Engineer: The target is a PfkB family carbohydrate kinase from Microbacterium: MIVTVTPNPALDLTWHVASLTVGHTHRADAGQARAGGKGLNVARVAHAQGADVLAVTTTGGATGEEFAAELASSRVPHVLVPVEASTRRSVALVDEALGDTTVVNERGVAPSDAEWQTLRDAVARALAAGAPGAPAPGAPAAGDERGADTPDVGRIPRERPTSGVSAPGAYRPGIRHPAPDPALSLI

The starting binder is: MKKKKFSLAALLEIIELAGQSPSDGDILETSKGNFVLVDSPEDVEAIKKMIESLEKSDSSIKHYKL

Predicted complex (target, then binder):
Amino acid sequence: MIVTVTPNPALDLTWHVASLTVGHTHRADAGQARAGGKGLNVARVAHAQGADVLAVTTTGGATGEEFAAELASSRVPHVLVPVEASTRRSVALVDEALGDTTVVNERGVAPSDAEWQTLRDAVARALAAGAPGAPAPGAPAAGDERGADTPDVGRIPRERPTSGVSAPGAYRPGIRHPAPDPALSLI
Amino acid sequence: MKKKKFSLAALLEIIELAGQSPSDGDILETSKGNFVLVDSPEDVEAIKKMIESLEKSDSSIKHYKL
């Protein structure tokens, strides 16, 4: 059994823009929202590979409601510990022209000691239930359709399209673009 | 049928496929061969102590710092 513990998850919000220009207003199609965090990403892949996995994480506030709904639709086995603080957001802006992604992560709020204890208790119960000879977790009414006919969500992260232009960090000698750049001091 | 236990190597492959880095001591293996992945290295010791208490200290918890 694999148990993943994600005490500070994020609602991962992604927009694609044609070209990202700092300080400008952009127009984009509807973005995507996903329940995010290292342990959740691992749990999704583990579940898709047929591993016995349980994701233990938190949810709070209005963003936590959207987080919980997305996580439920993913059919990844999980436990949600209610917390006072709203679930933090992570914003990704995919620049299609450069093939780069800019990310803003909210820091979030750490669980209280009581919330931490609830989270640890959920992990302890998961490990006890997954012990050899232990009964399976209570039979869910199983909104899980087994996913046999659904695509595997373990897709390789999208590679950025090959653009002709390197990111603004090109001051480093090892970072360059093949196309000649007029040596703009502002990159 | 065959209930193959997941190995550390299998878990590391899953982490790589998820686009994550296997880093900073965030994997615990229980004495019963269960794995606990902790998202934050600062929380690993608290979770390890909880597992040690649950297993009555007769068991060794393996901590992988990869």

Analyst: Every structure and binding effect here is a computed estimate, presumably reasonable but not measured.

Engineer: The binder's Thr30 rests on target Leu127, while its Leu37 pairs backbones with target Val3 and Val5 and packs against Thr4 and Val42. True or false: threonine 30 to glycine with leucine 37 to tryptophan would cost binding.

Analyst: True, predicted binding falls. Gly30 loses target Leu127. Trp37 keeps the pairing but trades target Thr4 for Lys38 and Gly39, and binder Asp39 loses hydrogen bonds. The ring may crowd that neighbour, though either replacement could be responsible.

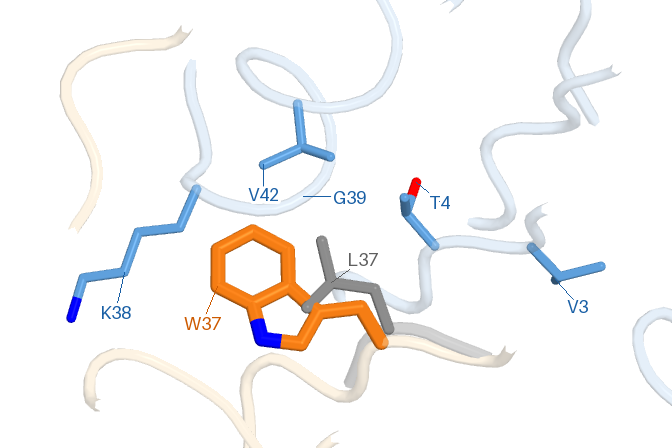
Leucine 37 to tryptophan beside target Val3, Thr4, Lys38, Gly39 and Val42, with the old side chain gray, the new one orange and the target blue. Here and below, any dashes link polar atoms that lie close in one sampled model; some don't hold up in repeat predictions, and the text doesn't count them.

Engineer: Binder Gln20, in a loop, lies against target Lys38. What's the verdict on glutamine 20 to glutamate?

Analyst: Neutral, with predicted binding about unchanged. Glu20 adds target Val42 and a hydrogen bond to Asn41, perhaps offset by the cost of shielding a charge from water.

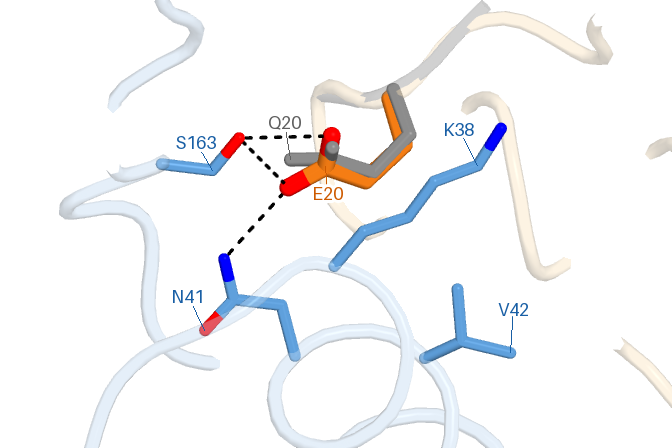
Glutamine 20 to glutamate near target Lys38, Asn41 and Val42, with the old binder overlaid on the new pose.

Engineer: Binder Phe35 makes backbone hydrogen bonds to target Met1 and Val3. What would you expect from phenylalanine 35 to isoleucine?

Analyst: Probably weaker binding. Those bonds survive, and binder Phe6 gains target Gln49, so the contacts don't explain the loss.

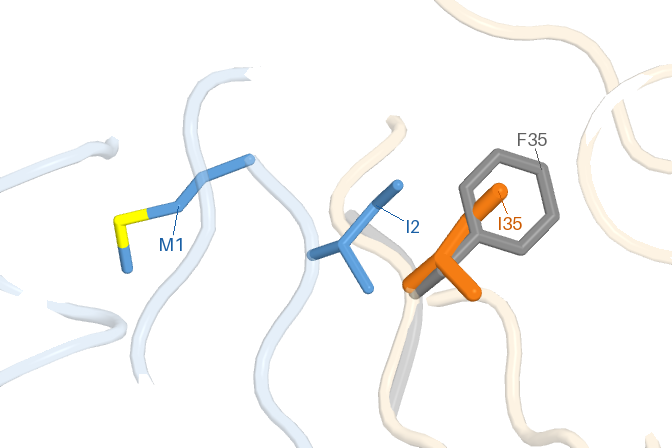
Phenylalanine 35 to isoleucine beside target Met1 and Ile2.

Engineer: The binder's Leu11 meets target Ile2, and its Leu37 pairs with that same strand. True or false: leucine 11 to lysine with leucine 37 to alanine would weaken binding.

Analyst: True, and the predicted loss is large. Lys11 still reaches target Ile2, but the binder shifts and Ala37 loses its backbone pairing. A charge against a hydrophobic residue and a hollow left by alanine could both hurt.

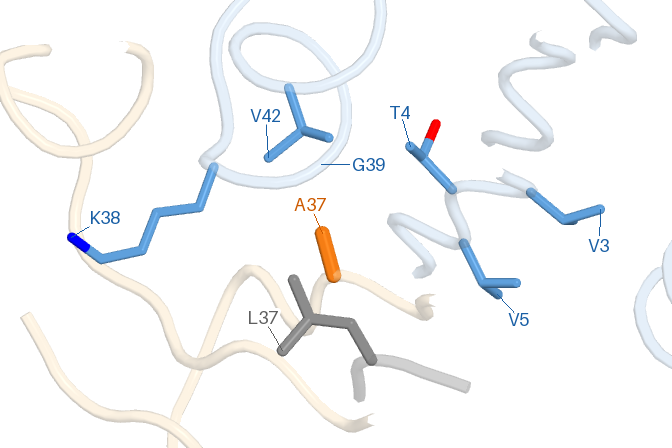
Leucine 37 to alanine near target Val3, Thr4, Val5 and Val42.

Engineer: Binder Ala18 nestles against Asn41, Val42 and Val45 on a target helix, and binder Asp43 touches target Trp116. What's the verdict on alanine 18 to glutamate with aspartate 43 to valine?

Analyst: Unfavourable, with weaker modelled binding. Val43 keeps target Trp116, but the pose moves, Glu18 loses target Val42, and binder Leu17 leaves target Val45. Glutamate may fit poorly between the helices, though its effect isn't isolated.

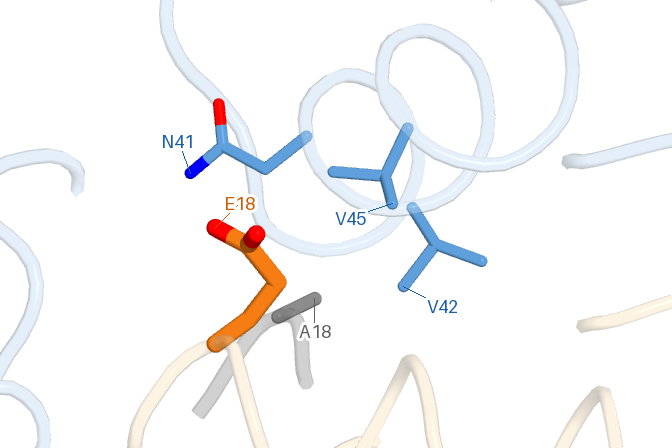
Alanine 18 to glutamate beside target Asn41, Val42 and Val45.

Engineer: Ala46, in the binder's second helix, only grazes target Arg120. What would alanine 46 to glycine do to binding, if anything?

Analyst: Probably strengthen it, so this variant becomes the reference. Gly46 also just brushes target Arg120, leaving the gain unexplained by its contacts.

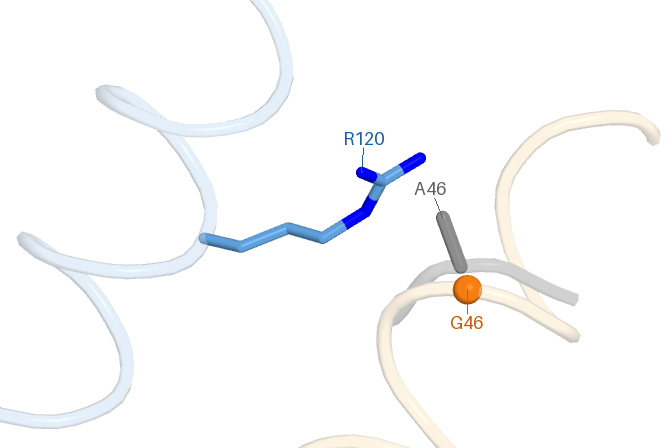
Alanine 46 to glycine near target Arg120.

Engineer: In this reference, Leu11 contacts target Ile2, and Ile47 contacts target Val5 and Arg120. True or false: leucine 11 to valine with isoleucine 47 to valine would cost binding.

Analyst: True, the prediction is weaker. The binder shifts, Val11 hardly reaches target Ile2, and Val47 finds no stable partner. In this setting, the shorter side chains seem to give up packing without compensation.

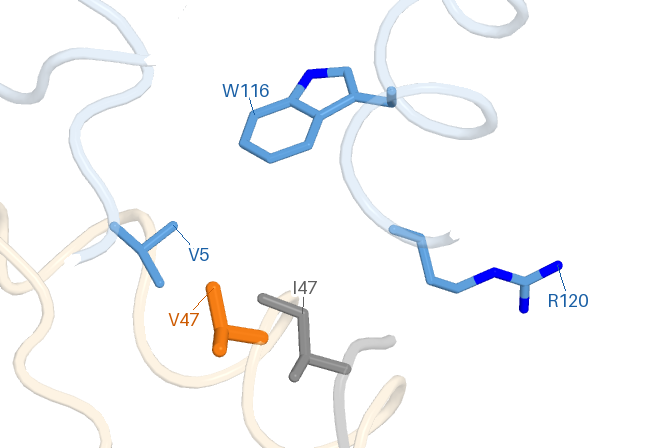
Isoleucine 47 to valine near target Val5, Trp116 and Arg120.

Engineer: Binder Ala18 still sits on target Asn41, Val42 and Val45. What's the verdict on alanine 18 to lysine?

Analyst: Unfavourable, as predicted binding drops. As with glutamate, the pose moves, position 18 loses target Val42, and binder Leu17 leaves target Val45. Both charges fare poorly, suggesting that this spot suits something small and uncharged.

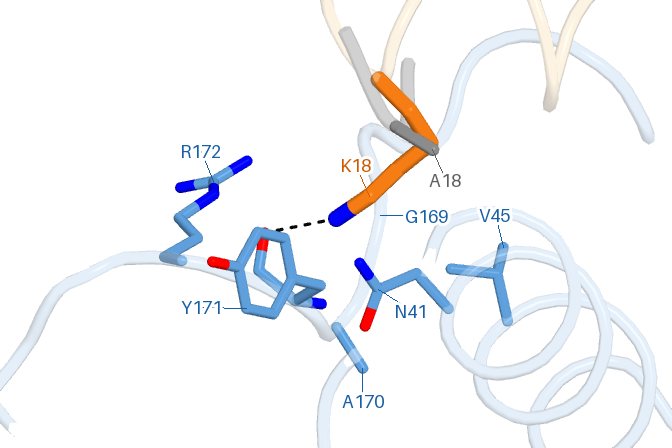
Alanine 18 to lysine near target Asn41 and Val45, with the old binder overlaid on the new pose.

Engineer: Neither Gly25 in the binder's first strand nor Ser57 in its second helix has a lasting target contact. What do you expect from glycine 25 to phenylalanine with serine 57 to methionine?

Analyst: Probably stronger binding, and both enter the reference. Phe25 covers target Lys38, Gly39 and Val42, binder Asp24 forms a salt bridge with that lysine, and Met57 stays free of the target. The ring plausibly buries exposed surface, but the credit can't be divided.

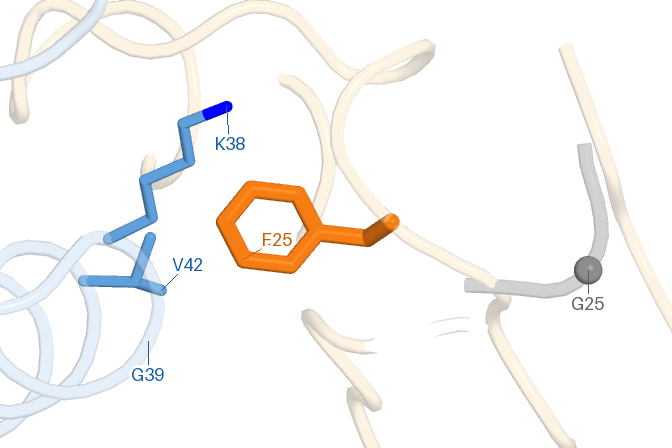
Glycine 25 to phenylalanine against target Lys38, Gly39 and Val42, with the old binder overlaid on the new pose.

Engineer: Binder Leu17 now skims target Val45 and Gln49, while binder Phe35 pairs with target Met1 and Val3. True or false: leucine 17 to phenylalanine with phenylalanine 35 to tyrosine would cost binding.

Analyst: False, modelled binding is roughly retained. The pose shifts, Phe17 packs against target Val45 and Pro151, and Tyr35 keeps the pairing. Since isoleucine fared worse at 35, an aromatic ring may matter there. The reference stands.

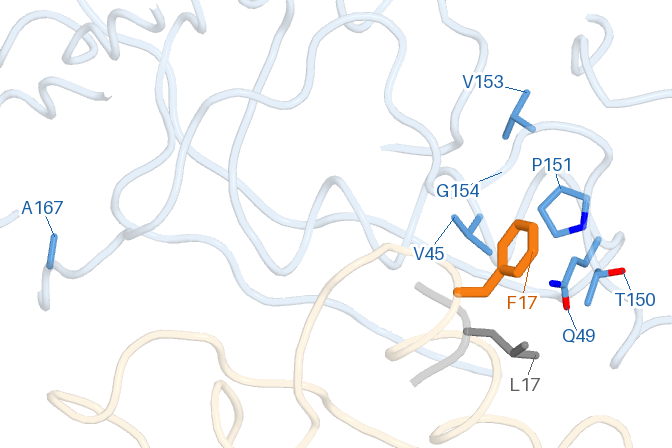
Leucine 17 to phenylalanine near target Val45, Gln49 and Pro151.

Engineer: With Phe25 and Met57 present, binder Leu11 touches target Ile2 and binder Ile47 touches target Val5. What's the verdict now on leucine 11 to valine with isoleucine 47 to valine?

Analyst: Favourable. Predicted binding improves, and both join the reference. Val11 again scarcely meets target Ile2, but the binder resettles with Val47 on target Trp116, Leu37 on target Ile2 and Val38 on target Val5. The same pair hurt earlier, so its benefit apparently depends on Phe25, Met57 or both.

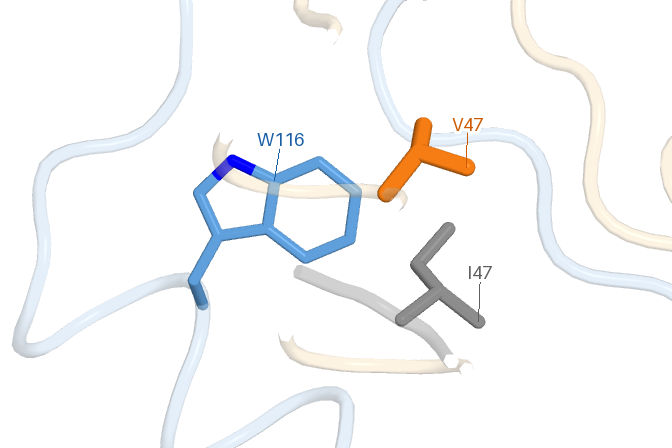
Isoleucine 47 to valine beside target Trp116, with the old binder overlaid on the new pose.

Engineer: Binder Phe25 covers target Lys38, Gly39 and Val42, and binder Leu37 packs against target Ile2 and Thr4. What would phenylalanine 25 to valine with leucine 37 to lysine do?

Analyst: Probably weaken binding greatly. The pose moves, Val25 loses its contacts, and binder Asp24 loses its salt bridge. Lys37 keeps the backbone pairing but exchanges target Ile2 for Val42. Removing the ring and putting a charge in a hydrophobic site may both contribute.

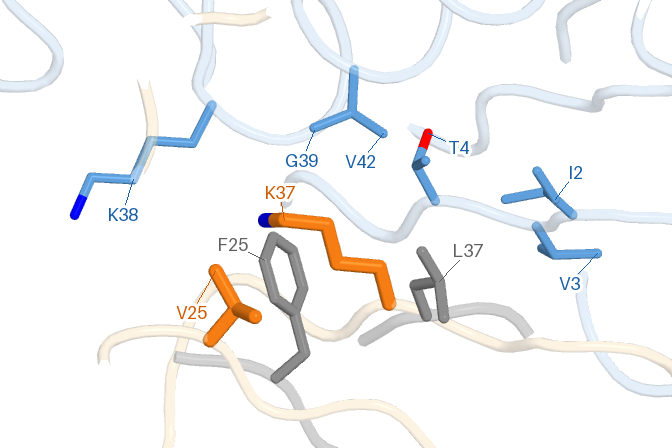
Phenylalanine 25 to valine and leucine 37 to lysine near target Ile2, Thr4, Lys38, Gly39 and Val42.

Engineer: Binder Asn34 hydrogen-bonds to the backbone of target Met1 and touches Leu127, while binder Ser60 has no regular partner. True or false: asparagine 34 to aspartate with serine 60 to lysine would cost binding.

Analyst: True, by prediction. Asp34 keeps those contacts and Lys60 makes none. The pose shifts, and binder Asp43 trades its hydrogen bond to target Trp116 for a salt bridge with Arg120. The cause is unclear.

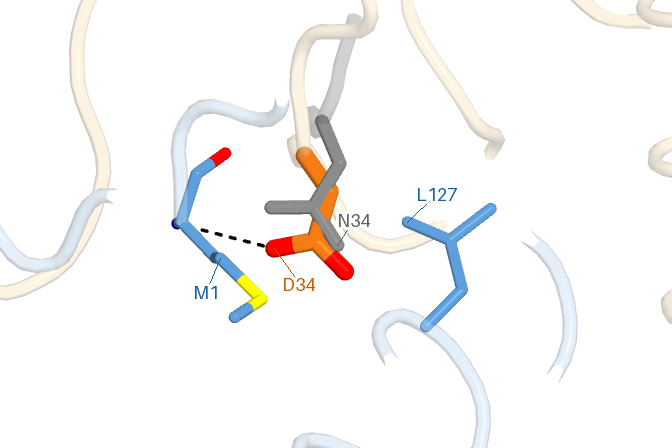
Asparagine 34 to aspartate beside target Met1 and Leu127.

Engineer: Binder Gly19 makes no consistent contact, while binder Asp43 touches target Ala110 and hydrogen-bonds to Trp116. What's the verdict on glycine 19 to asparagine with aspartate 43 to methionine?

Analyst: Unfavourable, with weaker computed binding. Asn19 only brushes target Arg160 and Arg172. Met43 spreads across target Val5, Trp116, Leu119 and Arg120, but the hydrogen bond goes, and the shifted binder loses packing at Leu37, Val38 and Val47. Methionine may displace useful neighbours, though losing a flexible loop glycine could also matter.

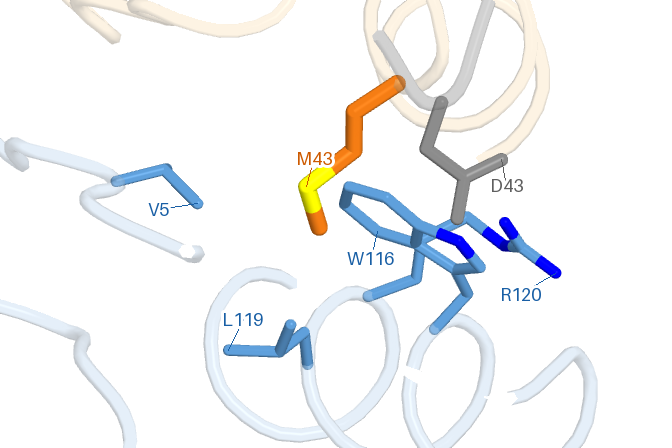
Aspartate 43 to methionine among target Val5, Trp116, Leu119 and Arg120, with the old binder overlaid on the new pose.

Engineer: Binder Gln20 touches target Lys38 and Val42, and binder Val38 touches target Val5. What do you expect from glutamine 20 to glutamate with valine 38 to isoleucine?

Analyst: Probably little change in binding, so the reference stays. Glu20 again hydrogen-bonds to target Asn41, and Ile38 keeps target Val5. Both positions seem to tolerate close relatives.

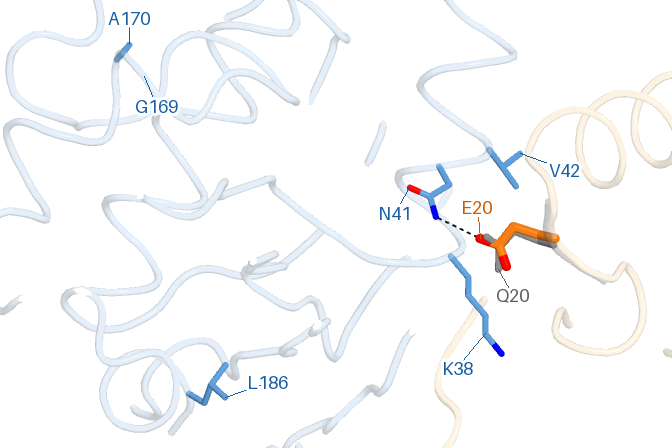
Glutamine 20 to glutamate near target Lys38, Asn41 and Val42.

Engineer: Which design is best overall?

Analyst: The one carrying Val11, Phe25, Gly46, Val47 and Met57, which is predicted to bind far better than the start, with a confidently modelled interface: MKKKKFSLAAVLEIIELAGQSPSDFDILETSKGNFVLVDSPEDVEGVKKMIESLEKMDSSIKHYKL

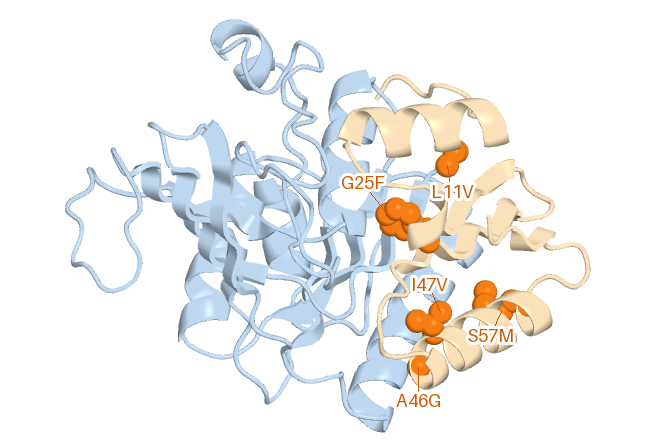
The final complex, with the target pale blue, the binder pale orange and the side chains that differ from the start as orange spheres.

Engineer: What does this target want from a binder?

Analyst: The predictions favor a strand, binder residues 35 to 39, paired with target Met1, Val3 and Val5, with an aromatic residue at 35 and leucine at 37. On one side, binder Ile14, Ile15 and a small Ala18 cover the target helix around Val42 and Val45, while Phe25 and Asp24 engage target Lys38 through packing and charge. On the other, binder Asp43 and Val47 meet target Trp116, and Met50 lies along the same helix.

They argue against long, charged side chains at binder position 18 and, less firmly because the replacements came in pairs, against shrinking Phe25, changing Leu37's size or charge, or making Asp43 hydrophobic. Extra contacts alone don't ensure better predicted binding, and the valines at 11 and 47 are favored only in the design that already has Phe25 and Met57.